# Designing a minibinder for coactosin-like protein

Target, coactosin-like protein: MSDASDPAILEAYNDVRNDKTDTDWLAVTYADDSKKKWKLVGKGTGGLEELKGILTEDFRGYGYLRVITGDELSKRAKFVFIRYIGEKVKFLDRATLGVHQADVEKVISEKSINIEASTHGELIYGDIEKRVKIAGGANYGVGK

Starting binder: SRERRIRKIRKQMREVREAQRQLEEKMRRKRGRGEGPSEEDREDERYLRELMEYLERELREALQ

This is the structural model for those sequences.
């Protein structure tokens, strides 16, 4: 249905996955209004706050973010797939994104959780870290 | 798995159906103002119908 085969996307995905790179986020959106192809919007090393700079009110697409979770004794890299639908995005684009998500996931294939957001207030690093821990089944707490 | 694929398709269908409802409400409000649907409204309606038809085919295949 849509084409995410631009090599820049896979290259950025591999950078984020590679714990020897400093790259910790990437973002993709449609290459144009035909919604047939995806393009890399950016990648970087500045974490969630830098990614938010790409996620404007008009943005419709996906982010991929590396988060470090765990305590001092067992820190782990985990990966978060973010569907971002800015507040000014049309209803048509919202539905279209949902249908095309699988095409993006063929390239951005490994992740701990999916989240969806429409505002920066819904993207709080501490909350994301908690969700990743719960999804990962961190069991070193009492009662589990 | 087949079950996971079916659940994903049904979630996508709910999202498309919601977009269809919102477009219908938009057009209803325009009728209340004495306006007809725009060319963009007709194009959006057709596109959403095509998306739903695609998902219905995907669901039928997954349920085989």
């Amino acid at each position: 249905m849509s084409d995410a085969s631009d090599p820049a996307i896979l290259e950025a995905y591999n950078d984020v996955r590679n714990d020897k790179t400093d790259t910790d986020w990437l973002a993709v959106t449609y290459a144009d209004d035909s919604k047939k192809k995806w393009k890399l919007v950016g990648k970087g090393t500045g974490g969630l706050e830098e990614l938010k700079g790409i996620l404007t009110e008009d943005f419709r697409g996906y982010g991929y973010l590396r988060v470090i979770t765990g305590d001092e004794l067992s820190k782990r890299a985990k990966f978060v797939f973010i569907r971002y639908i800015g507040e000014k995005v049309k209803f048509l684009d919202r539905a279209t994104l949902g249908v095309h998500q699988a095409d993006v996931e063929k390239v951005i294939s490994e992740k701990s959780i999916n989240i969806e957001a429409s505002t920066h207030g819904e993207l709080i690093y501490g909350d994301i870290e908690k969700r990743v821990k719960i999804a990962g089944g961190a069991n070193y707490g009492v009662g589990k | 798995s087949r079950e996971r694929r079916i659940r994903k398709i049904r979630k996508q269908m709910r999202e498309v159906r919601e977009a269809q409802r919102q477009l219908e409400e938009k057009m209803r409000r325009k009728r209340g103002r004495g306006e007809g649907p725009s060319e963009e409204d007709r194009e959006d309606e057709r596109y959403l119908r095509e998306l739903m038809e695609y998902l219905e085919r995907e669901l039928r295949e997954a349920l085989q």

Every structure and binding outcome here is a computed prediction, not a measurement.

## The first helix and its neighbours

Step 1. In the binder, Glu15 on the first helix forms a salt bridge with target Arg83, while Leu48 and Leu51 on the second rest against target Leu92 and Val99, respectively. Would p.Glu15Val + p.Leu48Val + p.Leu51Glu tighten or loosen the grip on the target?

Prediction: Loosen it, so the starting design remains the running best. The variant cannot be placed reliably. Removing a charge pair, shortening a hydrophobic side chain and putting an acid beside valine could each contribute.

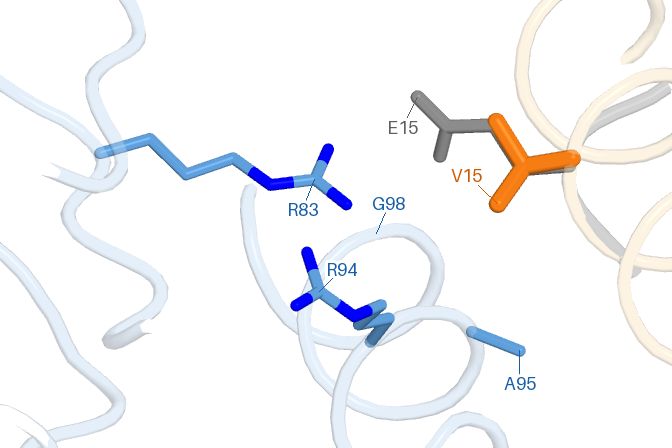
p.Glu15Val is overlaid on the earlier pose, with the old side chain gray, the new one orange, and target Arg83, Arg94, Ala95 and Gly98 blue. Throughout, dashed lines are the polar contacts of just the one model drawn; the text counts only contacts that most of the models share.

Step 2. Binder Lys26, further along the first helix, makes no lasting contact with the target. Is p.Lys26Leu worth making?

Prediction: Not for binding; no change is expected, and the mutation is dropped. Leucine finds no steady partner either, so its hydrophobic surface apparently goes unused.

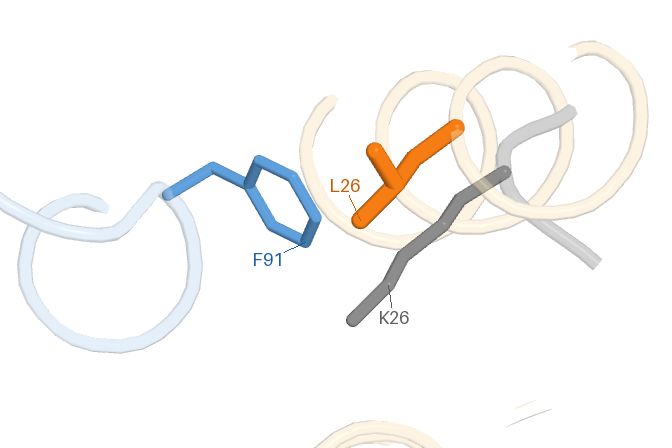
p.Lys26Leu is shown with target Phe91.

Step 3. Binder Gln12 lies against target Gly98 and Val99 and hydrogen-bonds to the Gly98 backbone. Imagine a binder differing from the running best only by p.Gln12Tyr. How would its affinity compare?

Prediction: Comparable affinity, so Gln12 stays. The modelled pose is uncertain, leaving no contacts to explain why the ring is tolerated.

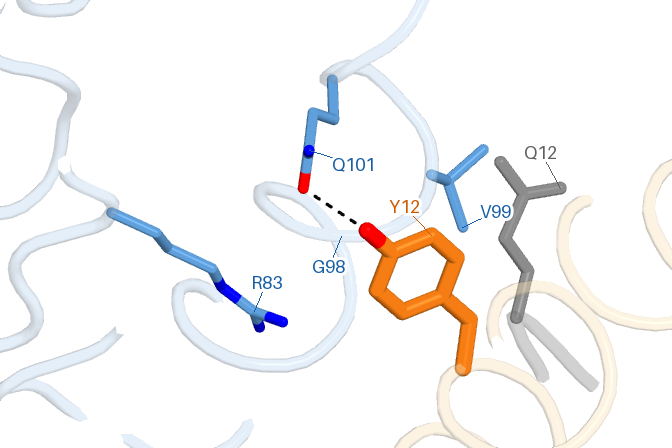
p.Gln12Tyr is shown with target Arg83, Gly98, Val99 and Gln101.

Step 4. Would p.Gln12Glu, which turns that same hydrogen-bonding amide into an acid, be expected to raise or lower binding?

Prediction: Neither, most likely, and Gln12 stays again. Glutamate still touches target Gly98 but loses the hydrogen bond and the Val99 contact. Elsewhere, binder Lys8 gains a salt bridge with target Glu105, which may compensate.

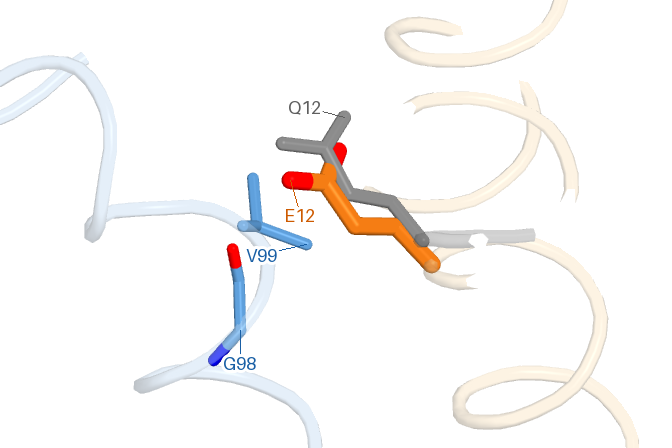
p.Gln12Glu is shown with target Gly98 and Val99.

## The second helix and the target's Lys90 loop

Step 5. Binder Val16 grazes target Ala95 and Val99. On the binder's second helix, Glu40 forms a salt bridge with target Lys90, and Leu55 leans on target Val99. Is p.Val16Ala + p.Glu40Lys + p.Leu55Phe likely to gain or lose affinity?

Prediction: Likely to lose it, and none of the mutations is kept. No dependable pose emerges. Repulsion from target Lys90 or crowding by phenylalanine is plausible, but the three effects cannot be separated.

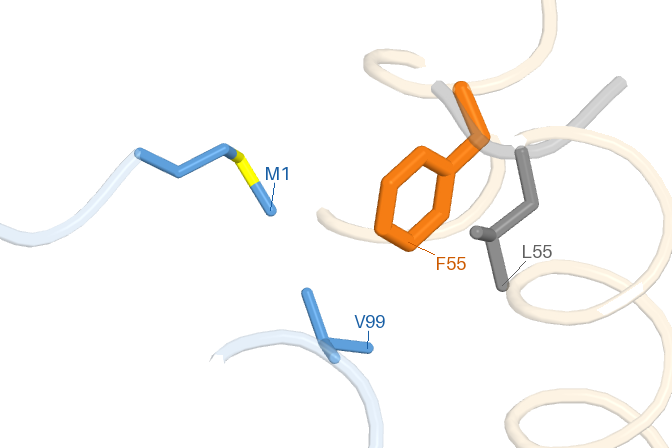
p.Leu55Phe is shown with target Met1 and Val99.

Step 6. Would p.Glu40Leu alone, removing one of the acids paired with target Lys90, tighten or loosen the grip?

Prediction: Loosen it, so Glu40 stays. The variant's placement is uncertain. Leucine can neither pair with a charge nor hydrogen-bond through its side chain, which may make it a poor neighbour for lysine's charged tip.

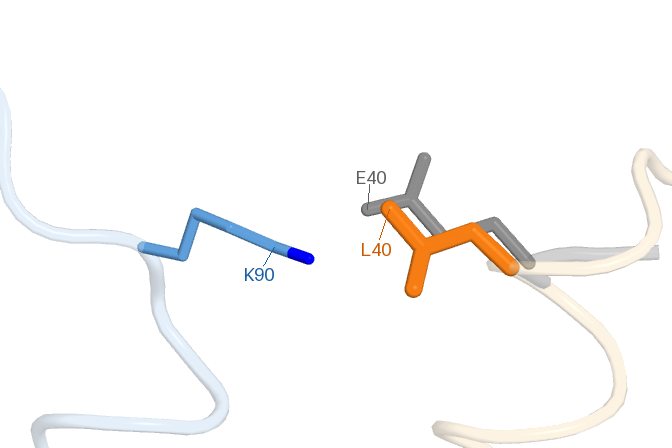
p.Glu40Leu is overlaid on the earlier pose beside target Lys90.

Step 7. Binder Asp44, one helical turn along, also forms a salt bridge with target Lys90. Is p.Asp44Lys worth making?

Prediction: Probably not; binding is predicted to fall, and Asp44 stays. There is no trustworthy pose, but replacing an attraction with two facing positive charges is a likely cause.

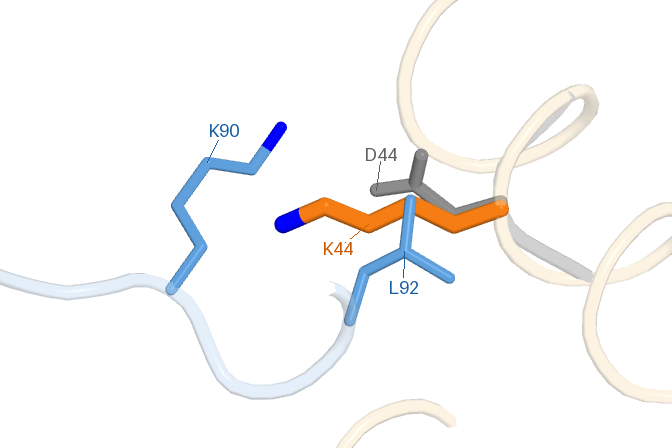
p.Asp44Lys is overlaid on the earlier pose beside target Lys90 and Leu92.

Step 8. Imagine the running best with only p.Glu40Gln, an amide in place of the acid that pairs with target Lys90. How would its affinity compare?

Prediction: Roughly unchanged, and the mutation is not kept. Gln40 has no steady contact, while binder Lys8 pairs with target Glu105 and binder Leu23 meets target Phe91. These gains may offset the lost bridge. Alternatively, given the leucine result, polarity may matter more here than negative charge.

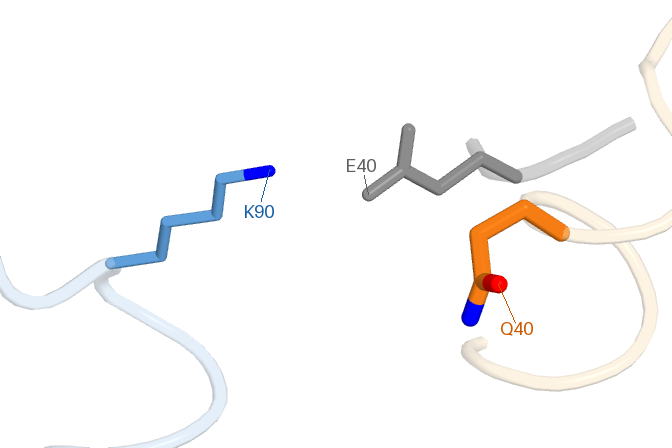
p.Glu40Gln is shown with target Lys90.

Step 9. Binder Glu43 sits next to Asp44 but has no regular partner on the target. Would p.Glu43Ala be expected to raise or lower binding?

Prediction: Neither, most likely, so the running best stands. Alanine makes no steady contact either, suggesting that this position contributes little to the interface.

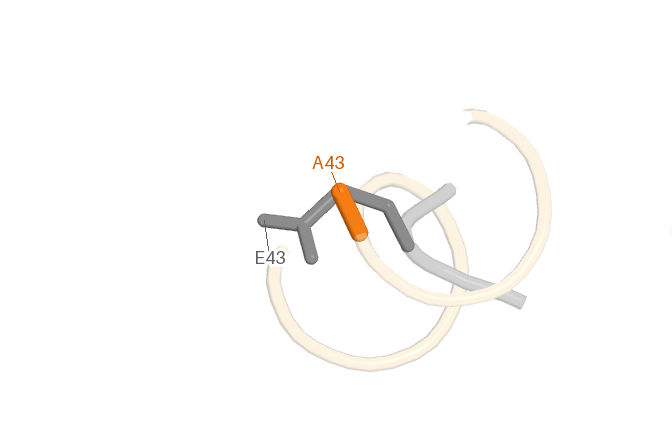
p.Glu43Ala is shown with no target residue close enough to draw.

## Further along the second helix

Step 10. Binder Leu51 rests against target Val99. Is p.Leu51Phe likely to gain or lose affinity?

Prediction: Likely to lose it, so Leu51 stays. The variant has no reliable pose. Phenylalanine is also hydrophobic, so the problem is probably shape: a broad, rigid ring may not fit where leucine does.

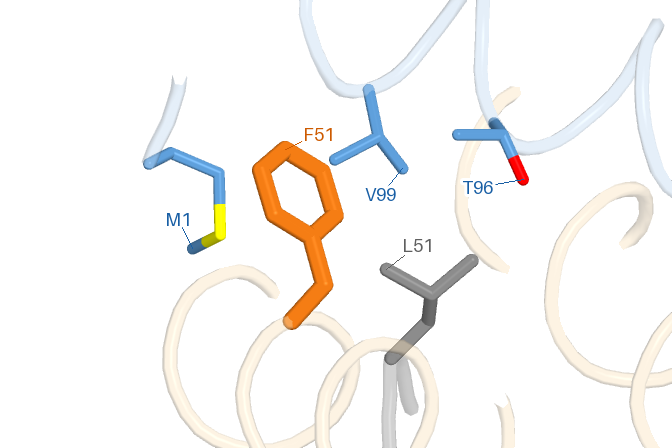
p.Leu51Phe is shown with target Met1, Thr96 and Val99.

Step 11. Binder Tyr47 lies across target Leu92 and Thr96. Would p.Tyr47Glu tighten or loosen the grip?

Prediction: Tighten it, and this variant becomes the running best. Glu47 gives up target Thr96, keeps Leu92 and gains a salt bridge with target Lys35. The charge pair probably outweighs the lost ring, while glutamate's carbon stem can still lie against leucine.

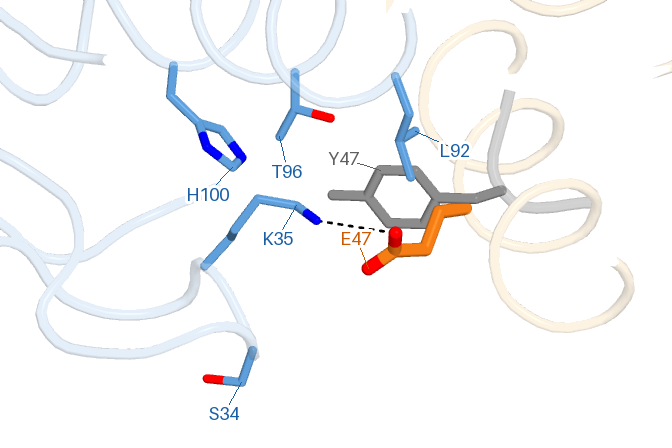
p.Tyr47Glu is shown with target Ser34, Lys35, Leu92, Thr96 and His100.

Step 12. Binder Glu61, near the end of the second helix, has no persistent target contact. Is p.Glu61Lys worth making?

Prediction: Not for binding; no change is expected, and Glu61 stays. Lysine also finds no partner, so the reversed charge is probably too remote to matter.

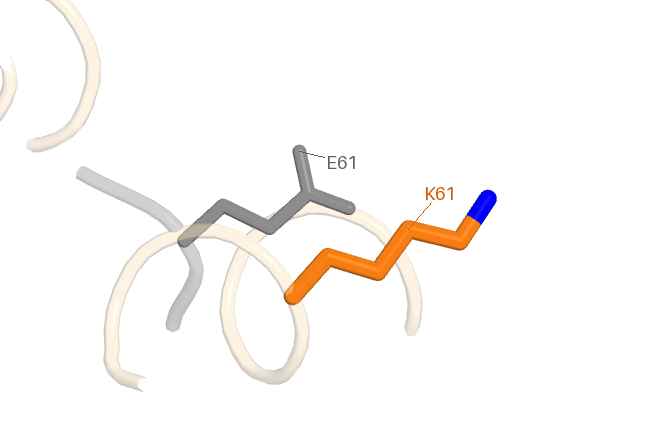
p.Glu61Lys is shown with no target residue close enough to draw.

Step 13. In the running best, Leu51 now touches both target Thr96 and Val99. If only p.Leu51Val were added, how would affinity compare?

Prediction: Lower affinity, so Leu51 stays. The pose is uncertain, but valine is shorter and less suited to helices, and may fail to reach the target. With phenylalanine also disfavored, this position appears to need leucine's size and shape.

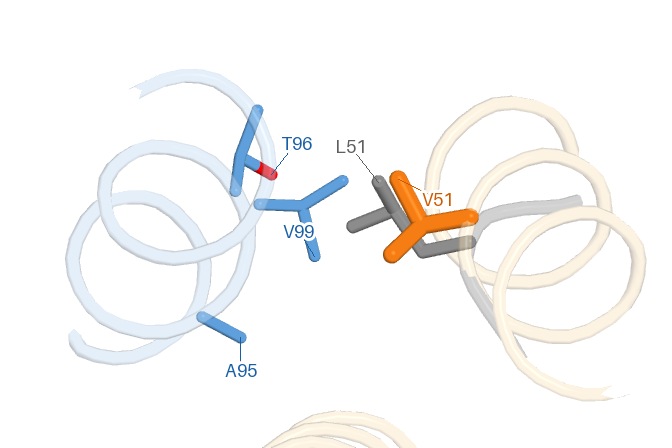
p.Leu51Val is shown with target Ala95, Thr96 and Val99.

## The target's helical face, from Phe91 to Val99

Step 14. Binder Gln22, on the first helix, touches target Phe91, while Gly36 in the binder's loop has no steady contact. Binder Glu47 pairs with target Lys35 and touches target Leu92. Would p.Gln22Glu + p.Gly36Glu + p.Glu47Pro be expected to raise or lower binding?

Prediction: Raise it, most likely, and all three mutations enter the running best. Glu22 keeps the Phe91 contact and adds a salt bridge with target Arg94. Glu36 has no steady partner, and Pro47 retains Leu92 but loses Lys35. The new bridge may drive the gain, although no variant isolates it.

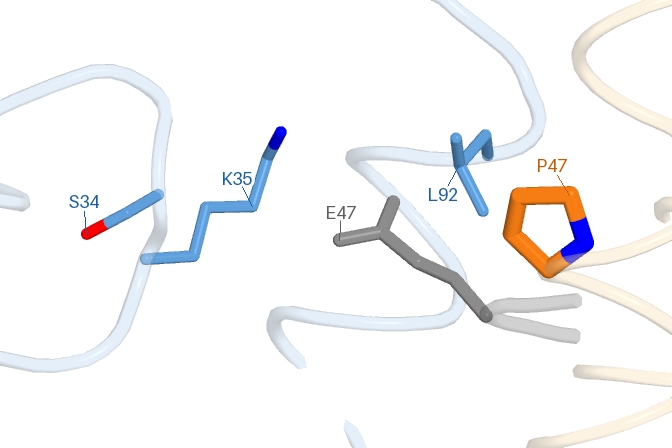
p.Glu47Pro is shown with target Ser34, Lys35 and Leu92.

Step 15. Binder Gln12 still hydrogen-bonds to the backbone of target Gly98 and touches target Val99. Is p.Gln12Ala likely to gain or lose affinity?

Prediction: Likely to gain a great deal, making this the running best. Ala12 loses the hydrogen bond and only brushes Gly98, so its contacts do not explain the gain. Glycine has no side chain, and a small residue opposite it may let the helices settle together. That would fit the lack of benefit from the larger tyrosine and glutamate, though those were tried in an earlier design.

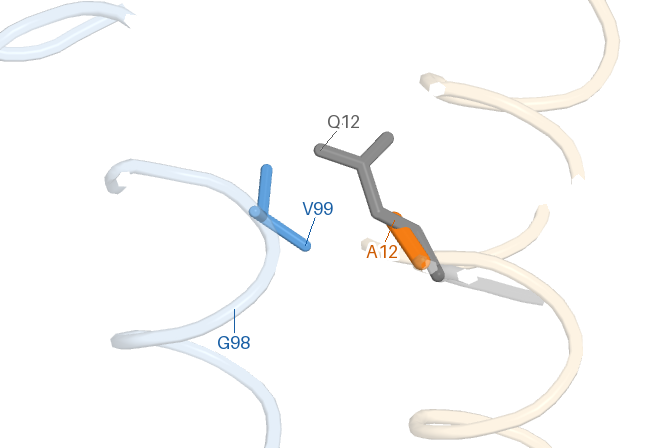
p.Gln12Ala is shown with target Gly98 and Val99.

Step 16. Binder Ala19, on the first helix, sits against target Phe91. Would p.Ala19Ser tighten or loosen the grip?

Prediction: Loosen it greatly, so Ala19 stays. Serine makes only glancing contact with target Phe91 and Ala95. Its hydroxyl probably sheds water without finding a hydrogen-bond partner in this nonpolar spot, and serine also favors helices less than alanine does.

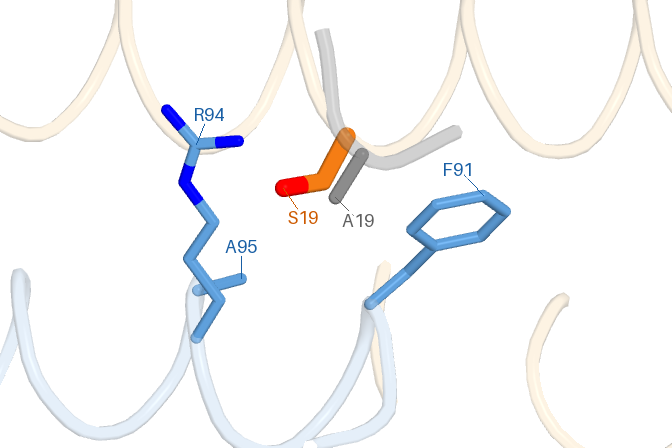
p.Ala19Ser is shown with target Phe91, Arg94 and Ala95.

Step 17. Binder Arg4 and Gly32, at opposite ends of the first helix, have no lasting target contacts, while binder Pro47 rests on target Leu92. Is p.Arg4Glu + p.Gly32His + p.Pro47Glu worth making?

Prediction: Probably not; binding is predicted to fall, and the running best stands. Glu4 and His32 find no steady partners, and Glu47 touches Leu92 without recovering its bridge to target Lys35. Binder Lys26 and Glu40 lose their packing against target Phe91 and Lys90, respectively, and binder Lys8 comes near the like charge of target Lys111. The binder may have shifted, but no single mutation can be blamed.

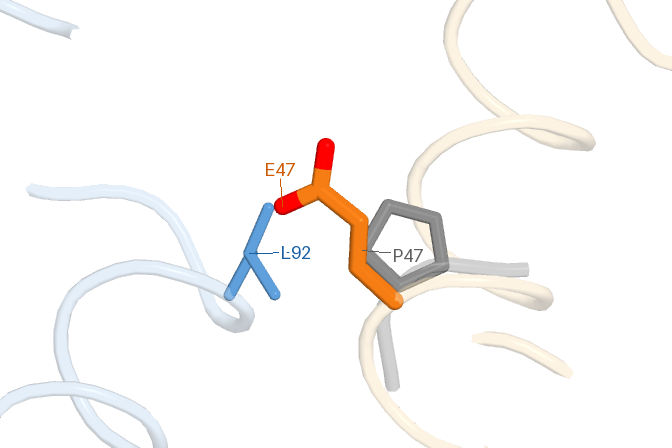
p.Pro47Glu is shown with target Leu92.

## The whole interface

The best design overall comes from step 15 and is predicted to bind far better than the start. It carries p.Gln12Ala + p.Gln22Glu + p.Gly36Glu + p.Tyr47Pro.

Final binder: SRERRIRKIRKAMREVREAQRELEEKMRRKRGRGEEPSEEDREDERPLRELMEYLERELREALQ

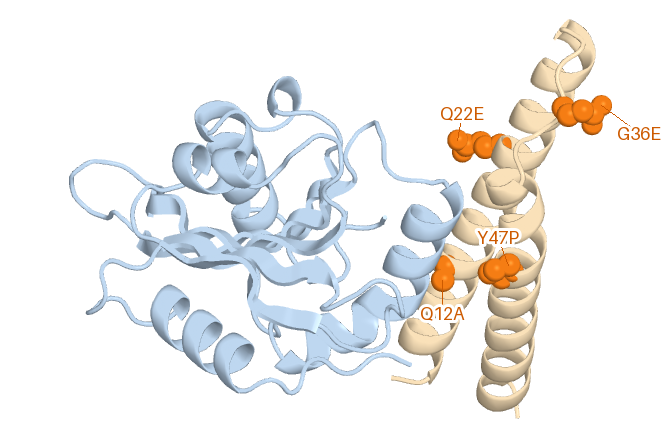
The final complex shows the target in pale blue and the binder in pale orange, with side chains that differ from the start as orange spheres.

The predictions favor a nonpolar binder surface against the target's helical face. Binder Ala19, Leu23 and the stems of Glu22 and Lys26 meet target Phe91. Binder Pro47 and Leu48 cover target Leu92, and binder Leu51, Tyr54 and Leu55 gather around target Val99. The clearest preferences in the binder are for alanine at positions 12 and 19 and leucine at 51, while position 47 needs no aromatic ring.

Around this core, the favored design pairs opposite charges: binder Glu40 and Asp44 with target Lys90, Glu15 with target Arg83, Glu22 with target Arg94, and Lys8 with target Glu105. Of these, only the Lys90 partners are probed by single mutations, and position 40 also accepts neutral, polar glutamine.

The predictions argue against giving the binder serine at 19, leucine at 40, lysine at 44, or phenylalanine or valine at 51. They show no benefit from the mutations tried at 26, 43 and 61.